# Fitting a nanobody to an HxlR-type helix-turn-helix protein

Covering a hydrophobic patch bordered by charges and exposed backbone is a delicate problem: a binder must displace water from the greasy surface without stranding the polar groups beside it. This site on an HTH hxlR-type domain-containing protein from Thermococcaceae posed that problem. All structures and binding effects described here were computed, not measured.

Target sequence: MGDAPPILVTPGGEEVIRKLVLRALNENQRLILRSISGRHRSLNSLLEELSRKERKALSTLKLNARILKELGLIDYGTKENPRPVRLTEHGRMILSLLEVDGHE

Starting nanobody: QVQLVESGGGLVQAGGSLRLSCAASGFTPGIYAMAWFRRAPGKEREFVAAILWDGGDTYYTDSVKGRFTISRDHAKNTVSLQMNSLRPEDTAVYYCARLNVDISGGSFEIETYWGQGTRVTVSA

Predicted starting complex, target first:
């Protein structure tokens, strides 16, 4: 007996999941997700750019990036083990749900 | 302990109406949707309708649009499905479901809780 996976089982269910995701992620979290392109060598590089362009406090962006990593939606390195900031597979799925309308 | 209890099912003639109710208890506050799914004999469970916890948005599968209305009663902590213009193909066990956003386990999850179901039979 298997419960339906939330996102991929029914078309109507996908829309509901998208709306739940939109309500569960705040504006800064959605901004960070949309801004990851693979061109940034580090999380700090991305967040400093966003802080300037969007006029948001760097500390706020850092907190929200940490939350996104803890949620398994993004990954990034540390000073000890540097890696580019990237979306996980789960993060790419979430981002695609957020962009379905194209007019938002 | 969380619980979803459906009621209101029964036998009705085609063209008739039924109102299903789902009483929810034991859930913590949060971000969620209440939904109705149905399982016709020999088929998989399919989505019917949903409403977000704040009452702002509703969703319906195409085959029920204009005939079914999902609503929420905040005072009674219930969700209802008003089913009008019923057809034989609406015959199914109807399940109440709650789709919770859960982020406490170190990942982003949508947990689904199910009721036991209530039978709706629509005779020709």
């Amino acid at each position: 007996m298997g419960d339906a996976p939330p996102i991929l089982v029914t078309p109507g269910g996908e829309e509901v999941i998208r709306k739940l995701v939109l309500r569960a992620l705040n504006e800064n979290q959605r901004l960070i997700l949309r801004s990851i392109s693979g061109r940034h060598r580090s999380l700090n590089s991305l967040l400093e750019e966003l802080s300037r362009k969007e006029r948001k406090a760097l500390s706020t962006l850092k907190l929200n990036a940490r939350i996104l990593k803890e949620l398994g939606l993004i990954d990034y390195g540390t000073k000890e083990n540097p890696r580019p900031v990237r979306l996980t597979e789960h993060g790419r799925m979430i981002l695609s749900l957020l962009e379905v309308d194209g007019h938002e | 302990q969380v619980q979803l209890v459906e009621s209101g099912g029964g036998l009705v003639q085609a063209g008739g109406s039924l109102r299903l109710s789902c009483a929810a208890s034991g859930f913590t506050p949060g971000i969620y949707a209440m939904a109705w799914f149905r399982r016709a004999p020999g088929k998989e469970r399919e989505f019917v309708a949903a409403i977000l916890w704040d009452g702002g948005d509703t969703y319906y599968t195409d085959s029920v649009k204009g005939r079914f209305t999902i609503s929420r009663d905040h005072a009674k902590n219930t969700v209802s499905l008003q089913m009008n213009s019923l057809r034989p193909e609406d015959t199914a066990v109807y399940y109440c479901a709650r789709l919770n956003v859960d982020i406490s386990g170190g990942s982003f999850e949508i947990e689904t809780y199910w009721g036991q179901g209530t039978r709706v039979t629509v005779s020709a």

Numbering runs sequentially along each chain, without an antibody scheme. Of the nanobody's binding loops, CDR1 and CDR2 lay along the target helix bearing Val16, Leu20 and Arg23, while CDR3 reached across to target Leu71. Each round was compared with the reference, the best design so far, initially the starting nanobody. Mutations were always in the binder and were kept only when the round improved on the reference.

## CDR2 and the hydrophobic pocket

Round 1 combined Leu52Asp with Phe108Leu, and the modelled interface deteriorated. Binder Leu52 had only grazed the helix, whereas Phe108 had occupied a pocket lined by target Val21, Ala24, Leu25, Leu71, Leu73 and Ile94. Leucine may have been too small to fill it, but the variant could not be placed reliably, leaving its contacts unknown.

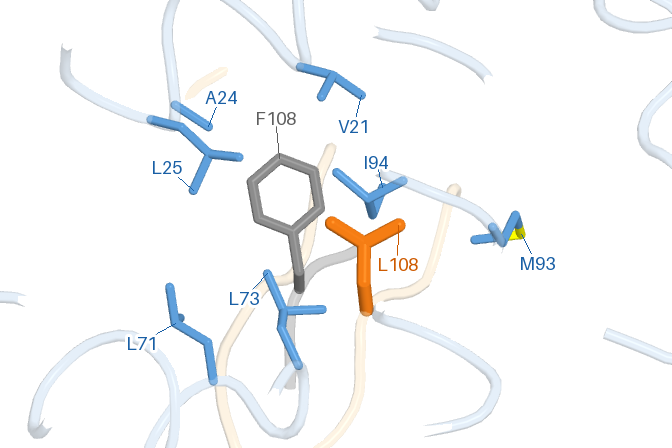
Phe108Leu, with the old side chain gray, the new one orange, and target residues including Val21, Leu25 and Leu71 blue. Each close-up shows one of several predicted models, with close polar atoms joined by dashes; only those that persist from model to model count as bonds in the text.

In round 2, Gly55Thr and Glu109Thr improved the modelled interface greatly. Neither original residue had made steady contact. Now Thr55 brushed target Arg23, Thr109 rested on target Pro6, and binder Ile110 formed a backbone hydrogen bond with that proline, although binder Trp53 left Arg23. Threonine favors extended backbone and may have helped align the chains, but neither mutation was tested alone. This variant became the reference.

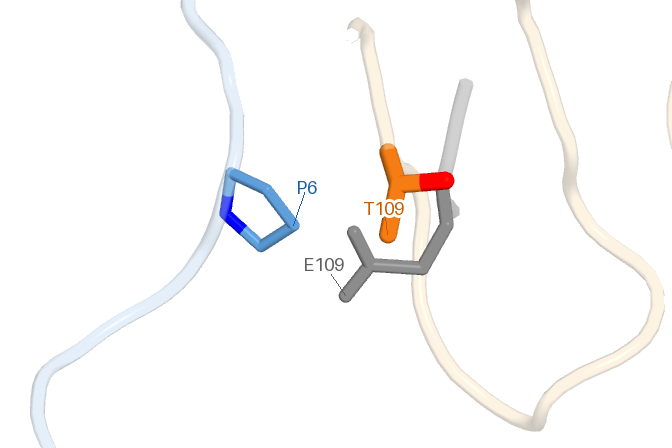
Glu109Thr beside target Pro6.

Leu52Phe and Phe108Met followed in round 3, and the modelled interface deteriorated sharply. In the reference, Leu52 had leaned on target Leu20 and Phe108 had filled the pocket. No dependable pose emerged, so crowding by the new ring and a poor fit of flexible methionine remained conjectures.

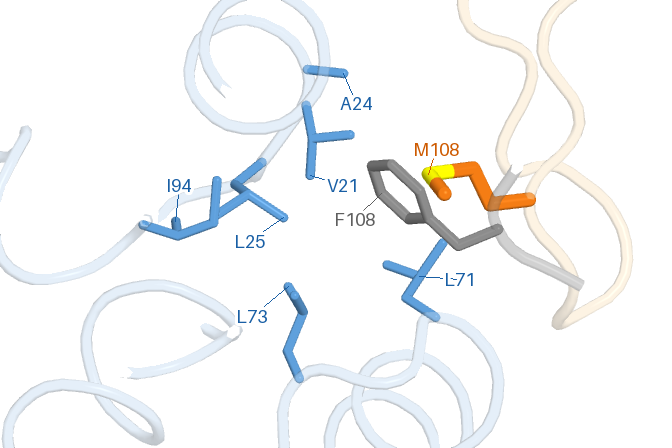
Phe108Met among target Val21, Ala24, Leu25, Leu71, Leu73 and Ile94.

Round 4 paired Leu52Asp with Ser107Gly, and the modelled interface improved. Position 52 traded contact with target Leu20 for a salt bridge to target Arg23, joining binder Asp54 at that positive charge. Gly107 lightly touched target Pro5, Glu70 and Leu71, where serine had grazed only Leu71. The result suggested that Phe108Leu had been the liability in round 1, although the backgrounds differed. Both mutations joined the threonines in the new reference.

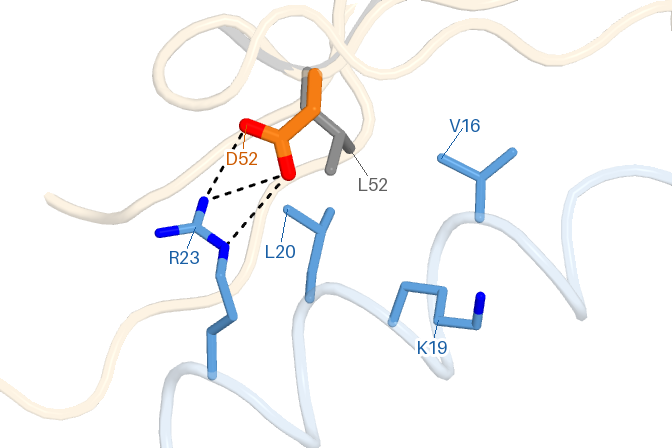
Leu52Asp with target Val16, Lys19, Leu20 and Arg23.

With the reversions Asp52Leu and Thr109Glu in round 5, the modelled interface deteriorated severely. Leu52 returned to target Leu20 at the cost of the salt bridge. Glu109 lost threonine's contacts with target Pro5 and Pro6, and binder Ile110 lost its backbone hydrogen bonds to target Pro6 and Leu8. Both charge pairing and backbone pairing probably mattered.

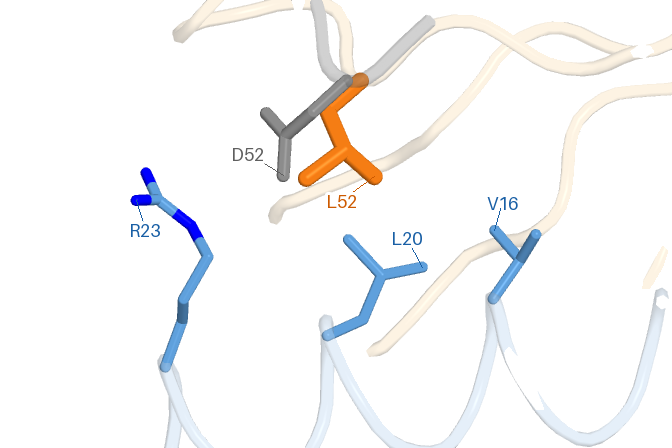
Asp52Leu with target Val16, Leu20 and Arg23.

## The helix face and its borders

Round 6 introduced Tyr59Leu and Ile103Phe, and the modelled interface deteriorated. Tyrosine had spanned target Glu15, Val16 and Lys19, while the shorter leucine reached only Glu15. Position 103 shifted from target Leu71 to Ala24. Losing a broad aromatic cover over the helix was one plausible cost.

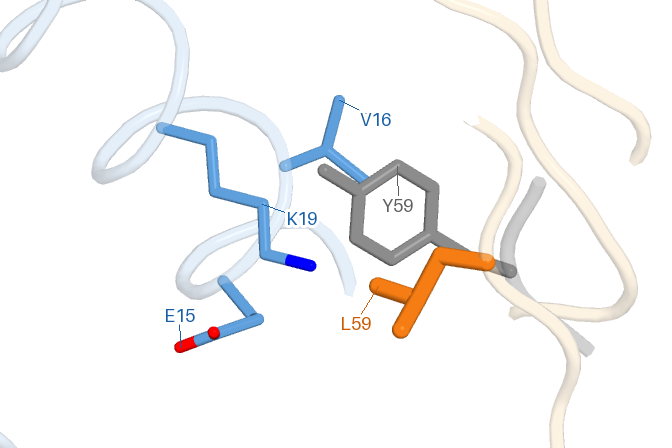
Tyr59Leu against target Glu15, Val16 and Lys19.

Gly106His and Glu111Ile, in round 7, brought a large deterioration of the modelled interface. Histidine, like glycine, only skimmed the region around target Glu70, and Ile111 gave up glutamate's contact with target Pro6. Binder Thr109 and Ile110 also released that proline, suggesting a disturbance along CDR3.

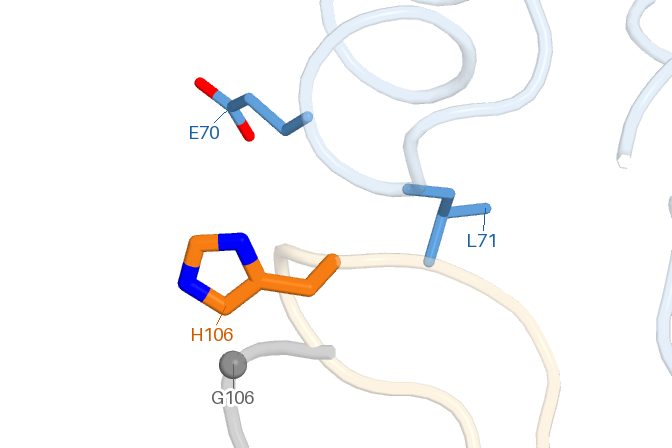
Gly106His near target Glu70 and Leu71, with the old binder laid onto the new pose.

When round 8 tried Leu99Asn with Ile103Phe, the modelled interface deteriorated markedly. Leucine had contacted target Val16 and Ile17, but asparagine kept only Ile17. Phe103 retained target Leu71 and added Ala24, while the backbone bond to target Pro6 disappeared. Burying an amide against hydrocarbon may have cost hydration without offering a hydrogen bond in return.

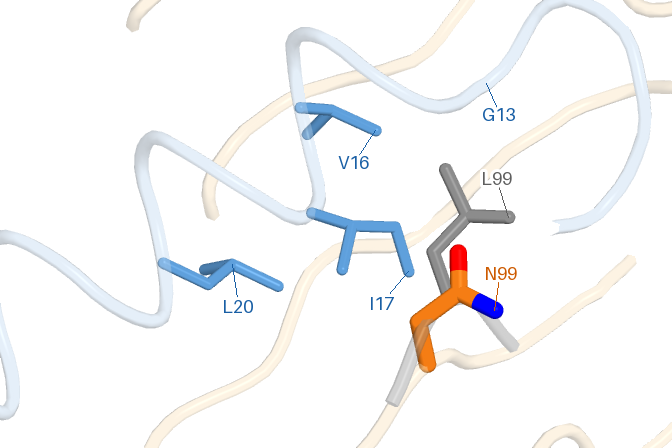
Leu99Asn with target Gly13, Val16, Ile17 and Leu20.

Round 9 combined Ile31Asn with Ile103Phe, and the modelled interface deteriorated steeply. Ile31 had covered target Leu20, Arg23 and Ala24. Asparagine still touched Leu20 and hydrogen-bonded to its backbone and to Arg23, but such bonds compete with water and may not have repaid the lost packing. Phe103 again met target Ala24 and Leu71 and could have contributed, since binder Phe108 lost target Leu25.

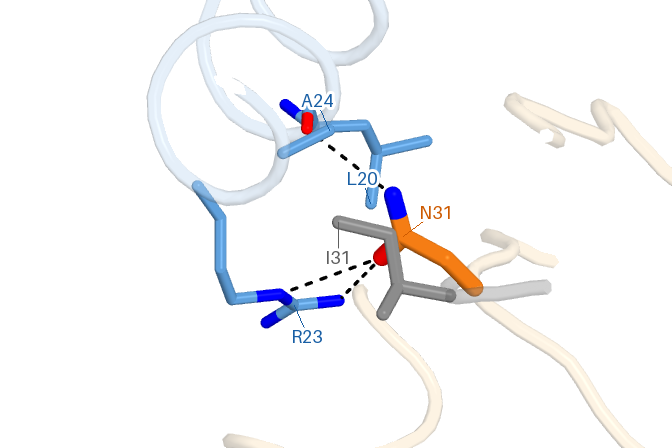
Ile31Asn beside target Leu20, Arg23 and Ala24.

Under Ile31Trp and Ile103Leu in round 10, the modelled interface deteriorated greatly. Despite its size, tryptophan kept only target Ala24. Leu103 spread over target Ala24, Leu25 and Leu71, while binder Phe108 lost Leu71 and binder Thr109 left the target's prolines. Hydrophobicity alone seemed insufficient without the matching shape.

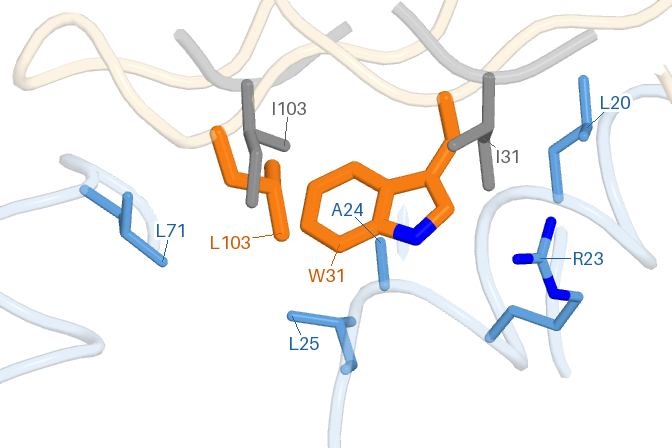
Ile31Trp and Ile103Leu with target Leu20, Arg23, Ala24, Leu25 and Leu71.

## The target's N-terminal segment

In round 11, Thr109Ile and Thr112His caused the modelled interface to deteriorate. Histidine preserved the hydrogen bond to target Thr10 and added packing against target Leu8 and Ile17. Ile109, however, left the prolines, and binder Ile110 lost its backbone bonds to target Pro6 and Leu8. The extra packing apparently could not compensate.

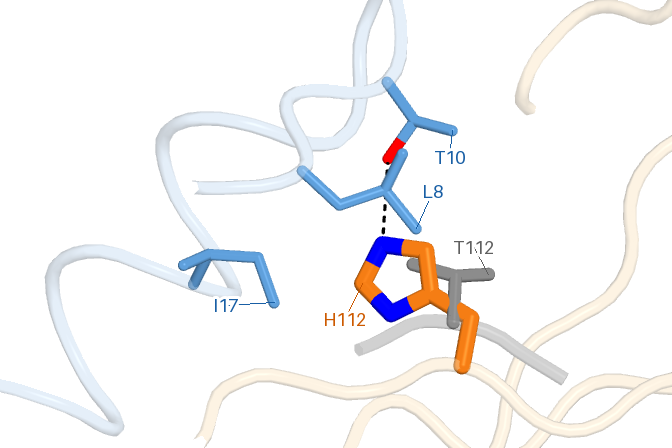
Thr112His with target Leu8, Thr10 and Ile17.

Asp54Trp and Gly107Asn came in round 12, where the modelled interface deteriorated. Asparagine settled against target Pro5, which glycine had only brushed, but tryptophan replaced the salt bridge to target Arg23 with a glancing touch. The missing negative charge offered the simplest explanation, though its effect was not isolated.

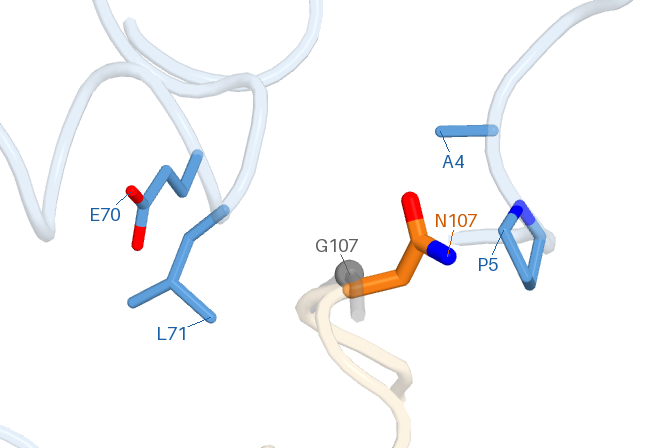
Gly107Asn among target Ala4, Pro5, Glu70 and Leu71.

## The core beneath CDR3

Round 13 tested Val101Met and Phe108Val, and the modelled interface deteriorated heavily. Methionine kept target Leu20 and added Val21. Val108, by contrast, scarcely reached target Leu71, losing both the pocket contacts and the backbone hydrogen bond that Phe108 had made to Leu71. A longer neighbor apparently could not replace the ring.

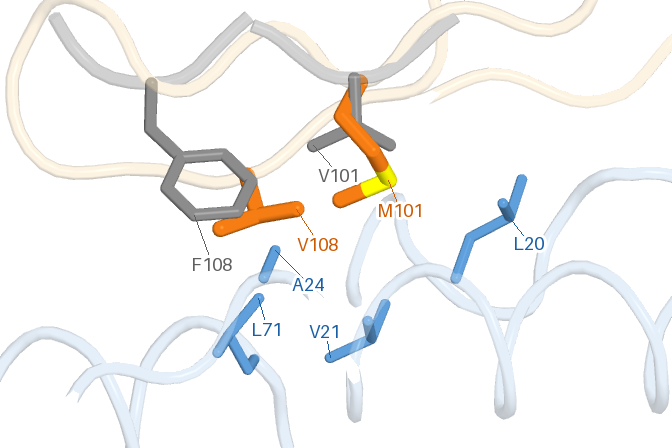
Phe108Val and Val101Met with target Leu20, Val21, Ala24 and Leu71, with the old binder overlaid on the new pose.

After Leu99Trp and Gly107Thr in round 14, the modelled interface deteriorated sharply. Tryptophan retained target Val16 and Ile17, reached Gly13 and hydrogen-bonded to Thr10, while binder Thr107 made only faint contacts. Elsewhere, binder Phe47, Tyr59 and Thr109 lost target Val16, Lys19 and Pro5, respectively. The added bulk may have levered these surfaces apart.

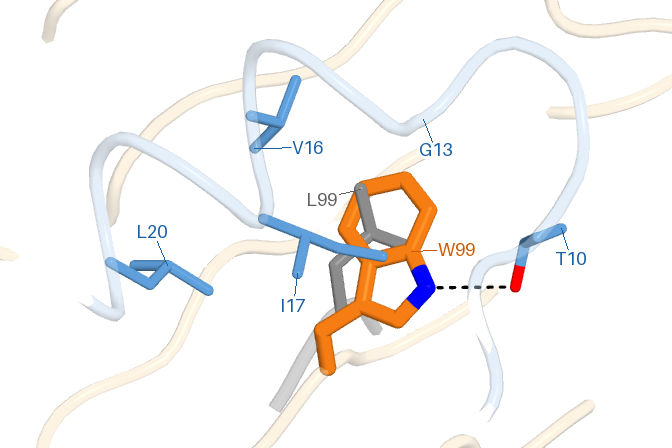
Leu99Trp with target Thr10, Gly13, Val16, Ile17 and Leu20.

Round 15 brought Ile103Val and Phe108Ile, and the modelled interface deteriorated. Valine made only slight contact with target Leu71, where isoleucine had packed. Ile108 kept just target Leu73 and Ile94 and lacked the backbone bond to Leu71. The smaller side chains probably left this region underfilled.

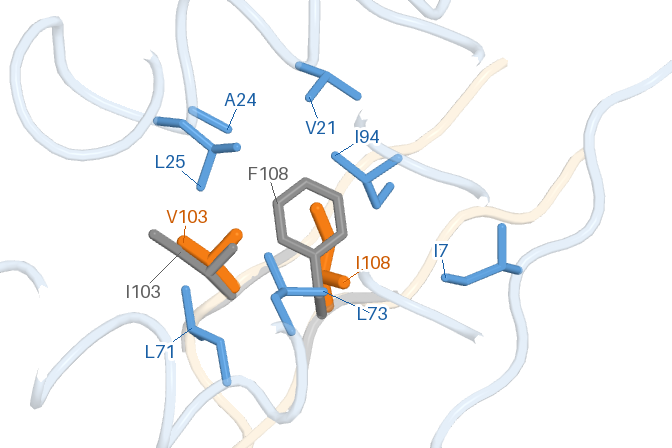
Phe108Ile and Ile103Val amid target residues including Ala24, Leu71, Leu73 and Ile94.

With Gly107Ile and Phe108Ile in round 16, the modelled interface deteriorated severely. Ile107 merely skimmed target Glu70 and Leu71, Ile108 reached only target Leu71 and Leu73, and the backbone bond to target Pro6 was lost. The larger decline than in round 15 hinted that a branched residue at binder position 107 strained the loop.

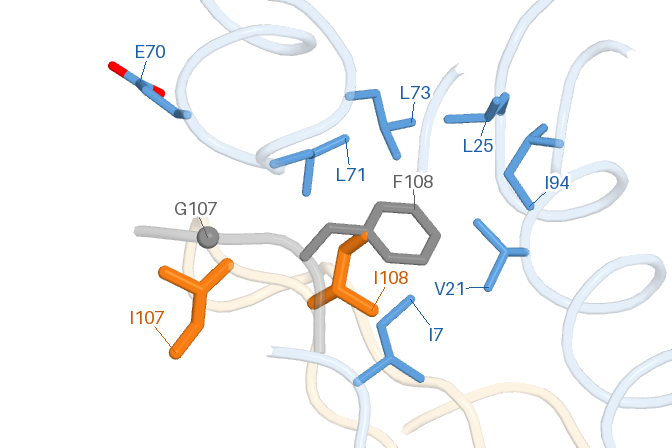
Phe108Ile and Gly107Ile amid target residues including Glu70, Leu71 and Leu73.

Round 17 paired Gly107Ala with Ile110Tyr, and the modelled interface deteriorated greatly. Alanine only brushed target Leu71. Ile110 had nestled against target Ile7, Val9 and Ile17; tyrosine kept Ile7 and hydrogen-bonded to target His90 but lost the backbone pairing. Binder Phe108 also parted from Leu71, suggesting that the loop had shifted.

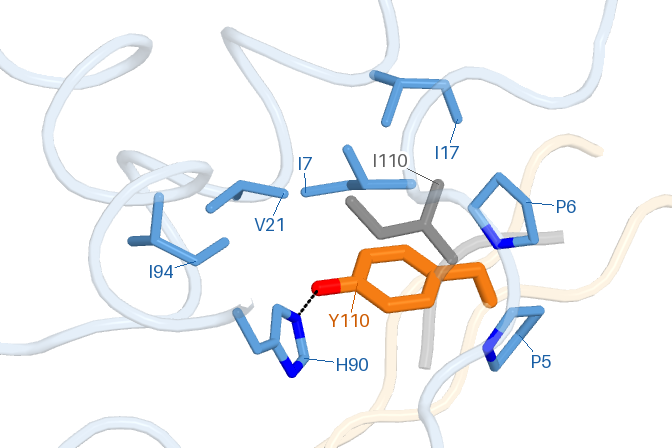
Ile110Tyr with target residues including Pro6, Ile7, Ile17 and His90.

## The whole interface

The best design was that of round 4, carrying Leu52Asp, Gly55Thr, Ser107Gly and Glu109Thr. Its interface was confidently modelled and greatly improved over the start.

Final sequence: QVQLVESGGGLVQAGGSLRLSCAASGFTPGIYAMAWFRRAPGKEREFVAAIDWDTGDTYYTDSVKGRFTISRDHAKNTVSLQMNSLRPEDTAVYYCARLNVDISGGGFTIETYWGQGTRVTVSA

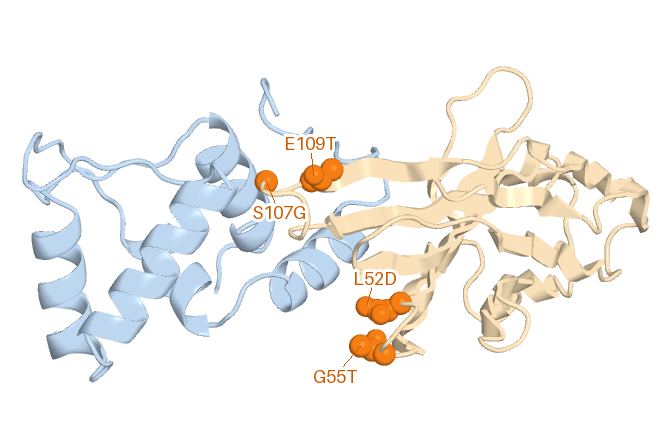
The final complex, with the target pale blue, the binder pale orange and side chains differing from the start as orange spheres.

Because mutations came in pairs, preferences at single positions remained inferences. The predictions favored binder Phe108 in the hydrophobic pocket, flexible glycine at 107, and Thr109 and Ile110 lying along the target's N-terminal segment with the backbone bonds of Ile110 intact. They also favored aspartates at binder positions 52 and 54 around target Arg23, with Thr55 alongside, moderately sized aliphatic residues at 31, 99, 101 and 103, and a broad aromatic at 59.

They disfavored variants that shrank the pocket residue, put amides against hydrophobic surface, removed an acidic partner of target Arg23, or gained local contacts at the expense of backbone pairing and neighboring packing.